# Side-chain replacements in a minibinder against a beta-lactamase

The target was a beta-lactamase from Campylobacteraceae.

Target sequence: MKKITKILVFSIPIFFLGCTAQNQGVKPSATTQSGKQDSQIVQKATTNLAQICDGLSIADCAYKGDKFYNQGDFRSAIYAYDTNCARQDVNSCLKMAKMFEKGEGVSVSKAAALDIYERACYSGNTPSCKDMQRLQK

Starting minibinder sequence: MVEELRRRAREAFERLGGVERQLRKVYEYYVEEGPRPSPEVERNLRALVEILEHLAAGRPRDERVERLLRQLAAAELAAVASRRVREALA

Modelled complex:
């Protein structure tokens, strides 16, 4: 629980502003070269994680995220869930909260999980209220 | 247009003698932090104004106000969760 960075409080919400669009004169992002080779299928499948769900409906992106998750590719899964969560798919937000509890794709953070569950509870997701209470113990 | 909505929200907020923590956090984000105007920001700020003016008029929360509160909470959930993930991945 210690070392909760206040960066989120200080930072402008990235979801609303497209923080990457305000990079200091960086060209359109396709220039970032995880030029990792096609030699590893998993890395090729995740080469541009920010675009993992481009053109996909919320349902298709959720299915894709679940497939990555079940394969143990937690980094790809969390990018898919983040994309869906940014589109206000509550279930995808909650999946990220559980990944914070377990340290899947991200370091364990009970505080981040609790923050997500609390907000979901207030938005009307009753199961999240139980998860919030469980973590507050 | 956004600035007029913020002025109305601020005026109504000041008339209220205290709001629940969730509503106060939403107010702080949309009125004090002031995200860049967009159709989504304007839509949510209108919802906030409607809630605050309803309550400031001494009217009890009804189903319409509850629906607007849920709308704003869902938007804030998405913003918080994405911020937590982006921070953790950086």
């Amino acid at each position: 629980m210690k070392k909760i960075t206040k960066i989120l409080v200080f930072s402008i919400p990235i979801f609303f502003l497209g923080c990457t669009a305000q990079n200091q004169g960086v060209k359109p992002s396709a220039t970032t070269q995880s030029g990792k080779q096609d030699s590893q299928i998993v890395q090729k499948a995740t080469t541009n994680l920010a675009q993992i769900c481009d053109g996909l409906s919320i349902a298709d992106c959720a299915y894709k995220g679940d497939k990555f998750y079940n394969q143990g590719d937690f980094r790809s899964a969390i990018y898919a869930y983040d994309t869906n969560c940014a589109r206000q798919d509550v279930n995808s937000c909650l999946k990220m909260a559980k990944m914070f509890e377990k340290g899947e794709g991200v370091s364990v953070s009970k505080a981040a999980a609790l923050d997500i569950y609390e907000r979901a509870c207030y938005s009307g997701n009753t199961p999240s209220c139980k998860d919030m209470q469980r973590l507050q113990k | 247009m956004v600035e007029e909505l913020r002025r109305r929200a601020r005026e109504a907020f000041e008339r209220l003698g205290g709001v629940e923590r969730q509503l106060r956090k939403v107010y702080e984000y949309y009125v004090e932090e002031g995200p860049r105007p967009s159709p989504e920001v304007e839509r949510n700020l209108r919802a906030l104004v409607e809630i605050l003016e309803h309550l400031a008029a001494g009217r009890p929360r009804d189903e319409r106000v509850e629906r607007l509160l849920r709308q704003l909470a869902a938007a804030e959930l998405a913003a918080v969760a994405s911020r937590r993930v982006r921070e953790a991945l950086a």

Every structure and effect on binding described here is a computed estimate, and none was measured.

1. The first replacement was E76L, in the binder's fourth helix. Glu76 had lain against the target's Arg119 and formed a salt bridge with it. The modelled interaction became much weaker, and the starting design remained the baseline. The variant could not be placed reliably on the target, so the contacts of Leu76 were unknown. Leucine cannot pair with arginine's charge, but this step alone could not show whether charge, shape or something else was responsible.

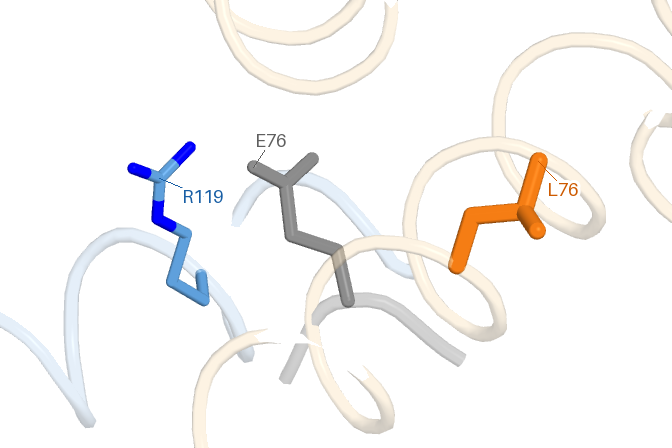
The E76L variant is laid onto the earlier design's pose near target Arg119, with the old side chain gray, the new one orange and the target's residues blue. These views use one predicted model apiece and draw its polar contacts as dashes; only those that persist from model to model count as bonds in the text.

2. V85D altered a position farther along the same helix, where Val85 had nestled among target residues Ile78, Asp82, Met96 and Phe100. The replacement was predicted to destabilize the complex severely and was dropped. No dependable binding arrangement emerged. A carboxylate here would have to shed water to enter a largely nonpolar patch, and would also approach the negative charge of the target's Asp82, either of which could explain the loss.

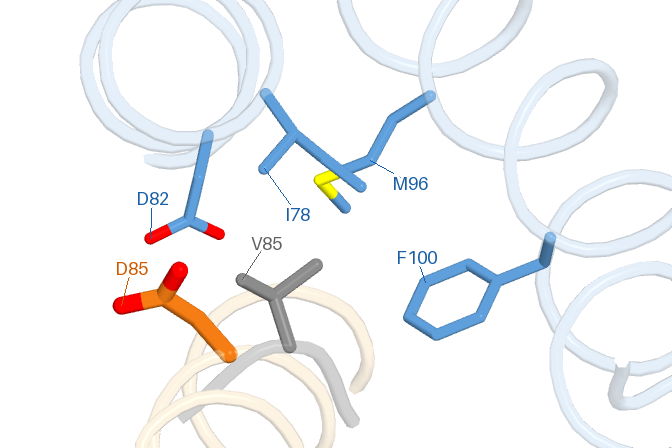
V85D is shown with target residues Ile78, Asp82, Met96 and Phe100.

3. In the binder's second helix, R21E reversed the charge of a residue that had formed a salt bridge with target Glu118. The modelled interaction was essentially unchanged, and the baseline kept Arg21. In the variant the binder shifted, Glu21 only grazed target Tyr122, and binder Gln22 gained a hydrogen bond to the backbone of that tyrosine. Either the salt bridge contributed little, as is common for ion pairs exposed to water, or the new bond made up for it.

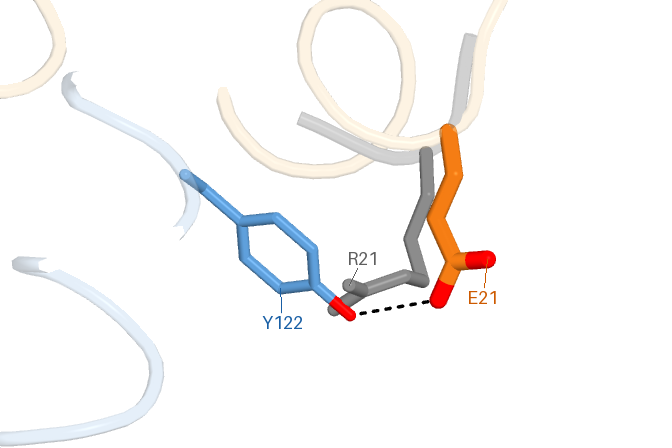
R21E is shown near target Tyr122, with the old binder laid onto the new pose.

4. A81I put a larger, branched side chain in the fourth helix, where Ala81 had touched target Ile116. The modelled interaction weakened, so alanine stayed. Ile81 reached both Ile116 and Arg119, and the backbone of binder Leu89 gained a hydrogen bond to target Arg75. However, binder residues Leu77, Arg84 and Val85 lost their respective contacts with target Val90, Phe100 and Ile78. Isoleucine was probably too bulky for the space, making its own contacts at its neighbours' expense.

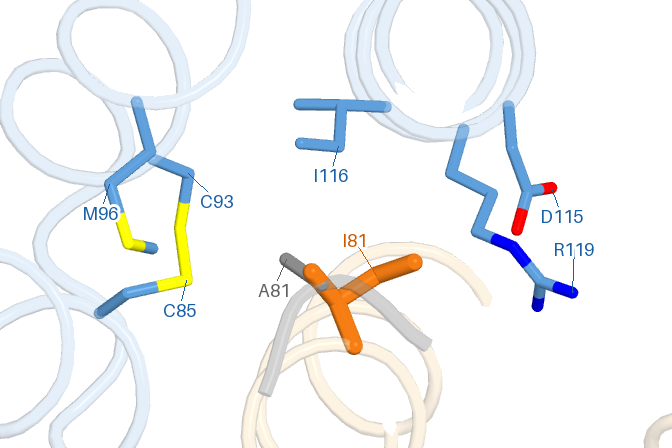
A81I is shown among target residues Cys85, Cys93, Met96, Asp115, Ile116 and Arg119.

5. Next came A74L, earlier in the fourth helix, where Ala74 had only brushed the target's Gln88 and Ser123. This replacement was predicted to stabilize the complex, and the variant became the baseline. With a shift in the binder's position, Leu74 rested against both residues. The longer side chain probably spanned a gap that a methyl group could not. Although glutamine and serine are polar, their carbon atoms offer surface on which a nonpolar group can lie.

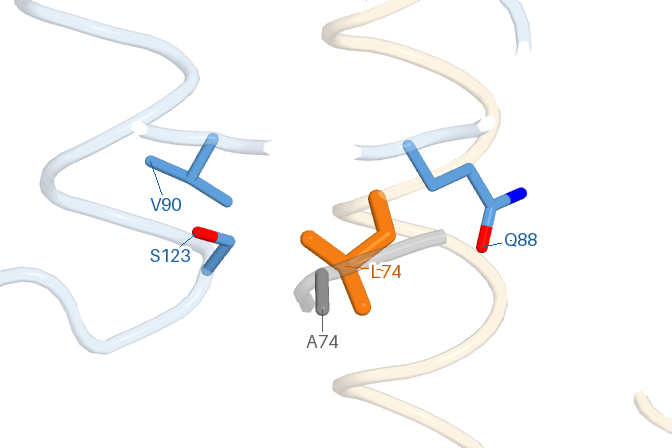
A74L is shown with target residues Gln88, Val90 and Ser123.

6. One helical turn along, A78I enlarged a residue that had been in contact with target Ala86. The modelled interaction grew stronger, and Ile78 joined Leu74 in the baseline. The isoleucine kept the contact with Ala86 and extended to target Gln88. As the binder resettled, its Arg70 met target Ser123 and its Ala73 met target Tyr122. There appeared to be spare room at this site, and filling it may have seated the adjoining stretch of helix more closely.

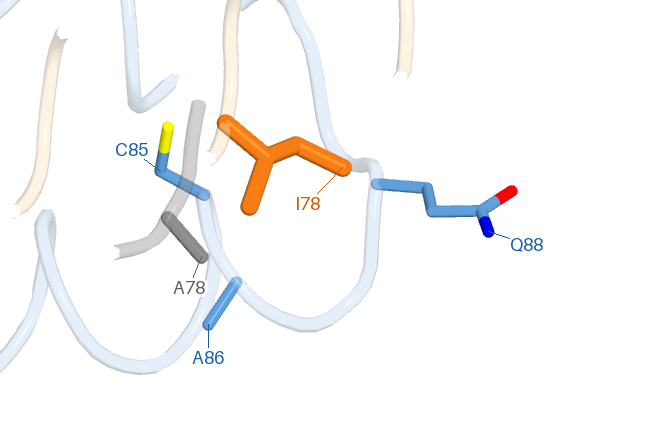
A78I is shown with target residues Cys85, Ala86 and Gln88.

7. E33V removed a negative charge from the second helix, at a position with no consistent contact with the target. Predicted stability stayed about level, and the replacement was not kept. The binder moved, but Val33 likewise found no lasting partner. A nonpolar side chain presumably offers little unless there is target surface for it to cover.

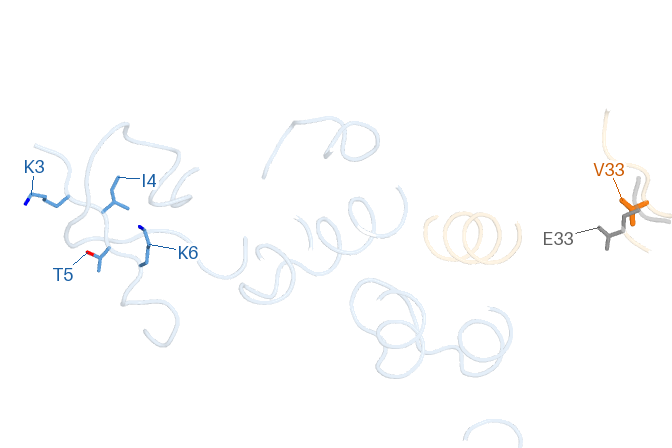
E33V is shown with target residues Lys3, Ile4, Thr5 and Lys6.

8. E76M returned to the binder glutamate that lay against target Arg119 and paired with its charge. The modelled interaction was neither appreciably stronger nor weaker, which left the baseline as it was. Met76 made only glancing contact with the arginine, and in the shifted complex binder Arg70 and Ala73 parted from target Ser123 and Tyr122. The salt bridge therefore seemed dispensable, at least in this baseline. The contacts did not explain why leucine had fared so much worse in step 1, although that replacement had been made in a design without Leu74 and Ile78.

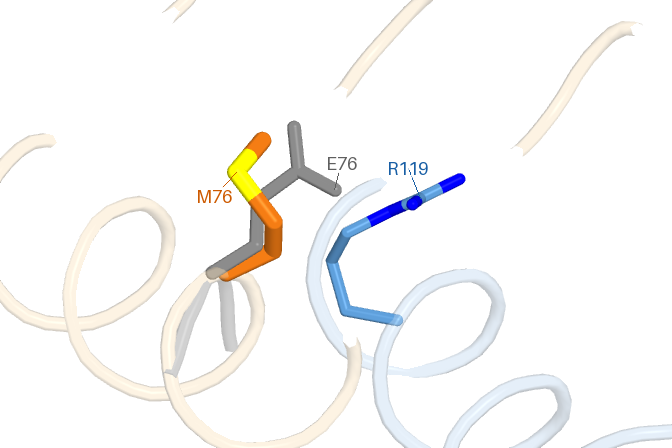
E76M is shown beside target Arg119.

9. Near the end of the fourth helix, L89D introduced a charge where Leu89 had leaned on the target's Arg75 and Tyr79. It was predicted to destabilize the complex and was set aside. Yet Asp89 formed a salt bridge with Arg75 and a hydrogen bond to Tyr79, whose surface it still touched. The binder shifted so that its Ile78, Ala81 and Val85 gained contacts with target Cys85, Met96 and Tyr79, respectively, while its Ala88 left target Phe100. The new polar bonds may not have repaid the cost of stripping water from aspartate and giving up leucine's nonpolar surface.

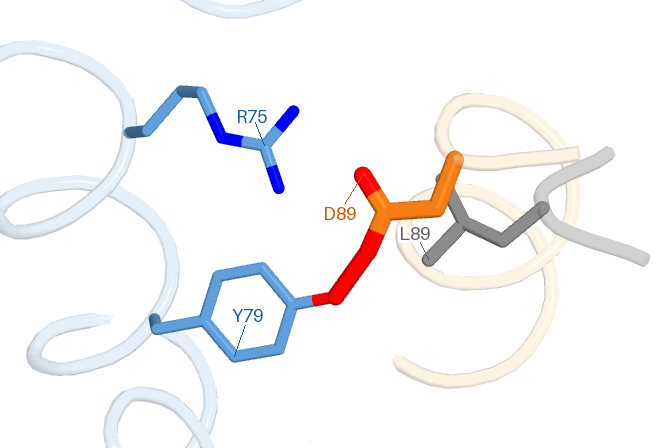
L89D is shown with target Arg75 and Tyr79, with the old binder laid onto the new pose.

10. V80F placed an aromatic ring in the middle of the fourth helix, where Val80 had sat against target Asp115 and Arg119. The result was a weaker modelled interaction, and valine was retained. Phe80 touched the same residues from a shifted position, so the contacts gave no clear explanation. The rigid ring may simply have been hard to accommodate between these charged side chains.

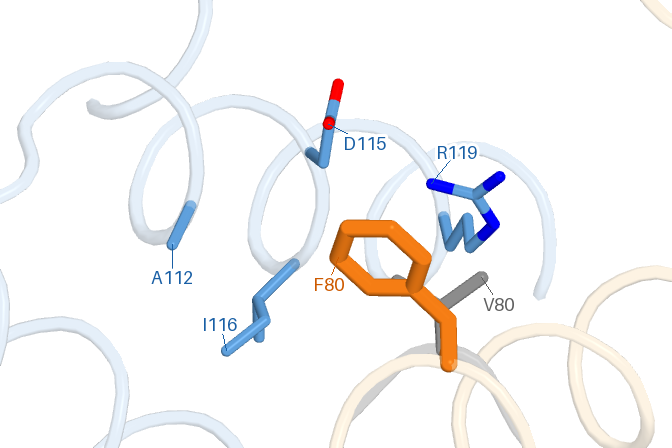
V80F is shown with target residues Ala112, Asp115, Ile116 and Arg119.

11. E32R reversed a charge on the second helix at a residue that had no regular partner on the target. It made no real difference to the predicted stability of the complex and was not carried forward. The binder's placement changed, but Arg32 also remained out of steady contact. As with position 33, the site was probably too far from the interface for its charge to matter much.

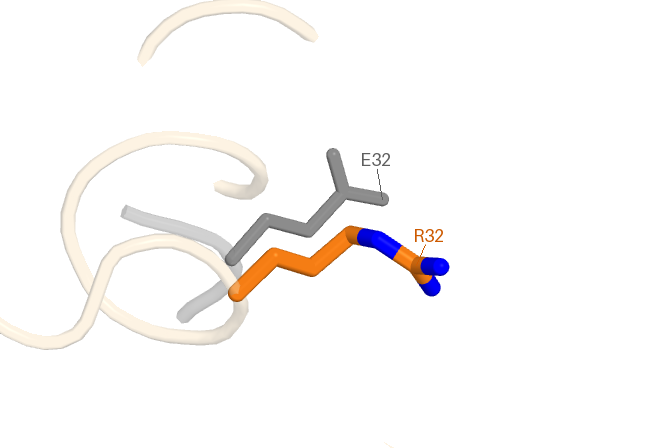
E32R is shown with the old binder laid onto the new pose and no target residue near enough to be drawn.

12. With A81V, a branched residue again took the place of the binder alanine that touched target Ile116. The modelled interaction held roughly steady, and Ala81 remained in the baseline. Val81 reached target Cys85, Cys93 and Met96 as well as Ile116, but the binder shifted and its Val85 lost contact with target Phe100. Gain and loss may have cancelled. Together with step 4, this suggested a tight site that could tolerate valine but did not reward added bulk.

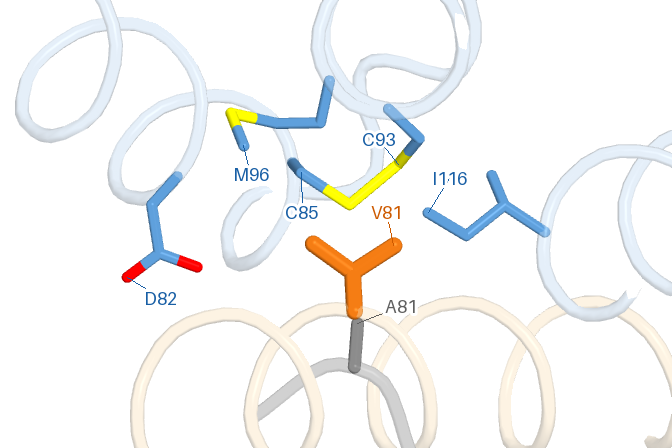
A81V is shown among target residues Asp82, Cys85, Cys93, Met96 and Ile116, with the old binder laid onto the new pose.

13. L74D exchanged the binder leucine, which in the current baseline rested on target Gln88, for a short acidic residue. A large destabilization of the complex was predicted, and the variant was discarded. The binder adopted a different arrangement, in which Asp74 formed a salt bridge with target Arg75, touched Val106 and Ser107, and hydrogen-bonded to Ser107, including its backbone. These bonds belonged to another part of the target surface. The likely reading was that the original site suited a charged group poorly and the alternative was no adequate substitute.

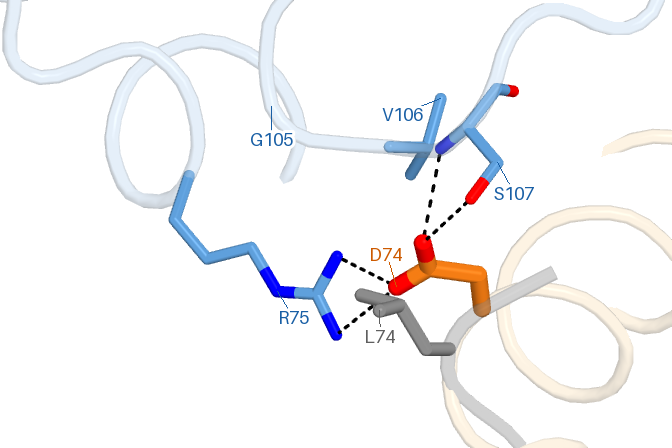
L74D is shown with target residues Arg75, Gly105, Val106 and Ser107, with the old binder laid onto the new pose.

14. L74V shortened the same leucine on target Gln88 while keeping the position nonpolar. The modelled interaction became weaker, so Leu74 stayed. Val74 still touched Gln88 after a shift of the binder, and the identity of its partner thus did not account for the difference. Since alanine had also been less favorable, leucine's reach probably mattered. Valine's lower tendency to form helices may have contributed as well.

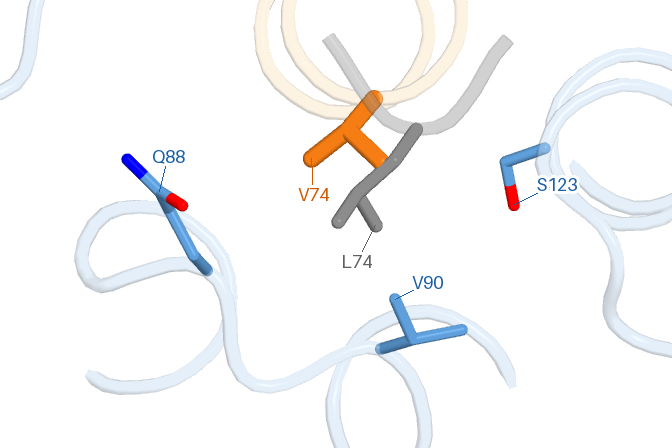
L74V is shown with target residues Gln88, Val90 and Ser123.

15. E76V put a compact, branched residue in place of the binder glutamate that formed the salt bridge with target Arg119. The complex was predicted to be more stable, and this variant became the baseline. Val76 lay against Arg119, presumably on the nonpolar part of its side chain. The binder shifted, bringing its Arg21 onto target Tyr122, its Gln22 into a hydrogen bond with that residue's backbone, and its Arg84 against target Asp115, which binder Val80 no longer touched. Because methionine had been neutral and leucine strongly unfavorable, removing the charge was not a sufficient explanation. Valine's short shape may have allowed a better fit nearby.

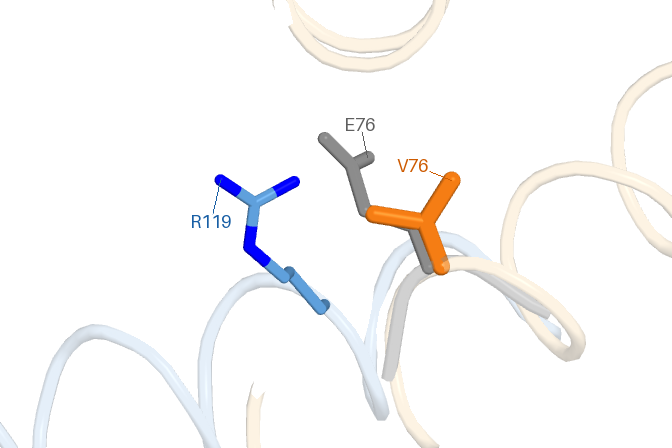
E76V is shown beside target Arg119.

16. I78L moved the branch point of a binder side chain that by now contacted target Cys85, Ala86 and Gln88. The replacement weakened the modelled interaction and was not adopted. Leu78 kept Cys85 and Gln88 but lost Ala86. The shifted binder also formed salt bridges from its Glu33 to target Arg119 and from its Arg86 to target Asp82, which evidently did not compensate. Isoleucine, branching closer to the backbone, probably matched this surface better than its isomer did.

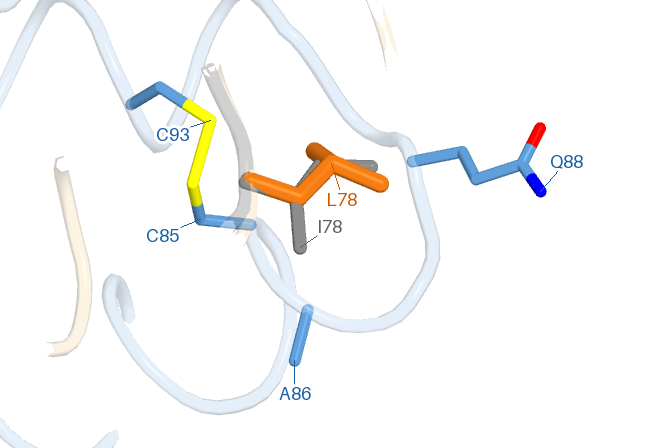
I78L is shown with target residues Cys85, Ala86, Gln88 and Cys93.

The best design was the baseline established in step 15, carrying A74L, E76V and A78I. Its modelled interaction was much stronger than that of the starting design, and its interface was predicted with confidence.

Final minibinder sequence: MVEELRRRAREAFERLGGVERQLRKVYEYYVEEGPRPSPEVERNLRALVEILEHLAAGRPRDERVERLLRQLALAVLIAVASRRVREALA

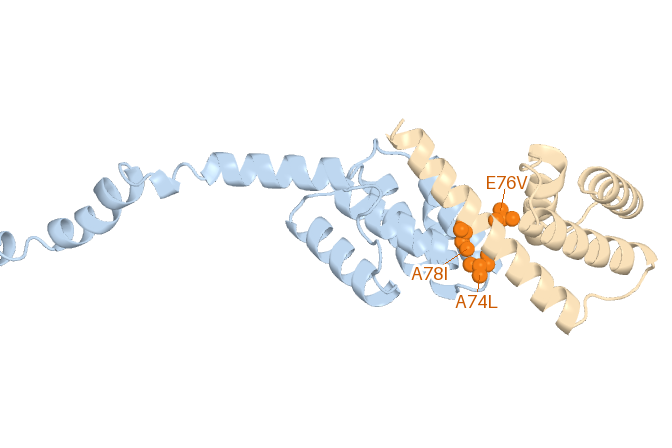
The whole final complex is shown with the target pale blue, the binder pale orange and the side chains that differ from the start as orange spheres.

For this target, the predictions favored a largely nonpolar face on the binder's fourth helix. Binder Leu77, which was never varied, lay among target Val90, Cys93, Ile116, Arg119 and Ala120. Binder Val85 and Ala88 covered the patch around target Phe100, and Leu89 rested on target Arg75 and Tyr79. Binder Arg84, also untested, paired with target Asp115. From the second helix, Arg21 and Gln22 engaged target Tyr122, although Arg21 had appeared replaceable in the starting design and positions 32 and 33 made little difference.

The predicted gains came from side chains of a particular size and shape: isoleucine at binder position 78 against target Cys85, Ala86 and Gln88, valine at 76 against target Arg119, and leucine at 74. Leu74 had first rested on target Gln88 and Ser123, although it was not among the clear contacts in the final model. Small residues were preferred at 80 and 81, with valine at the former and alanine or valine at the latter. The predictions argued against phenylalanine at 80, isoleucine at 81, valine at 74, leucine at 78 and, in the starting design at least, leucine at 76. They also disfavored aspartate in place of the nonpolar residues at 74, 85 and 89, even where it formed new salt bridges and hydrogen bonds.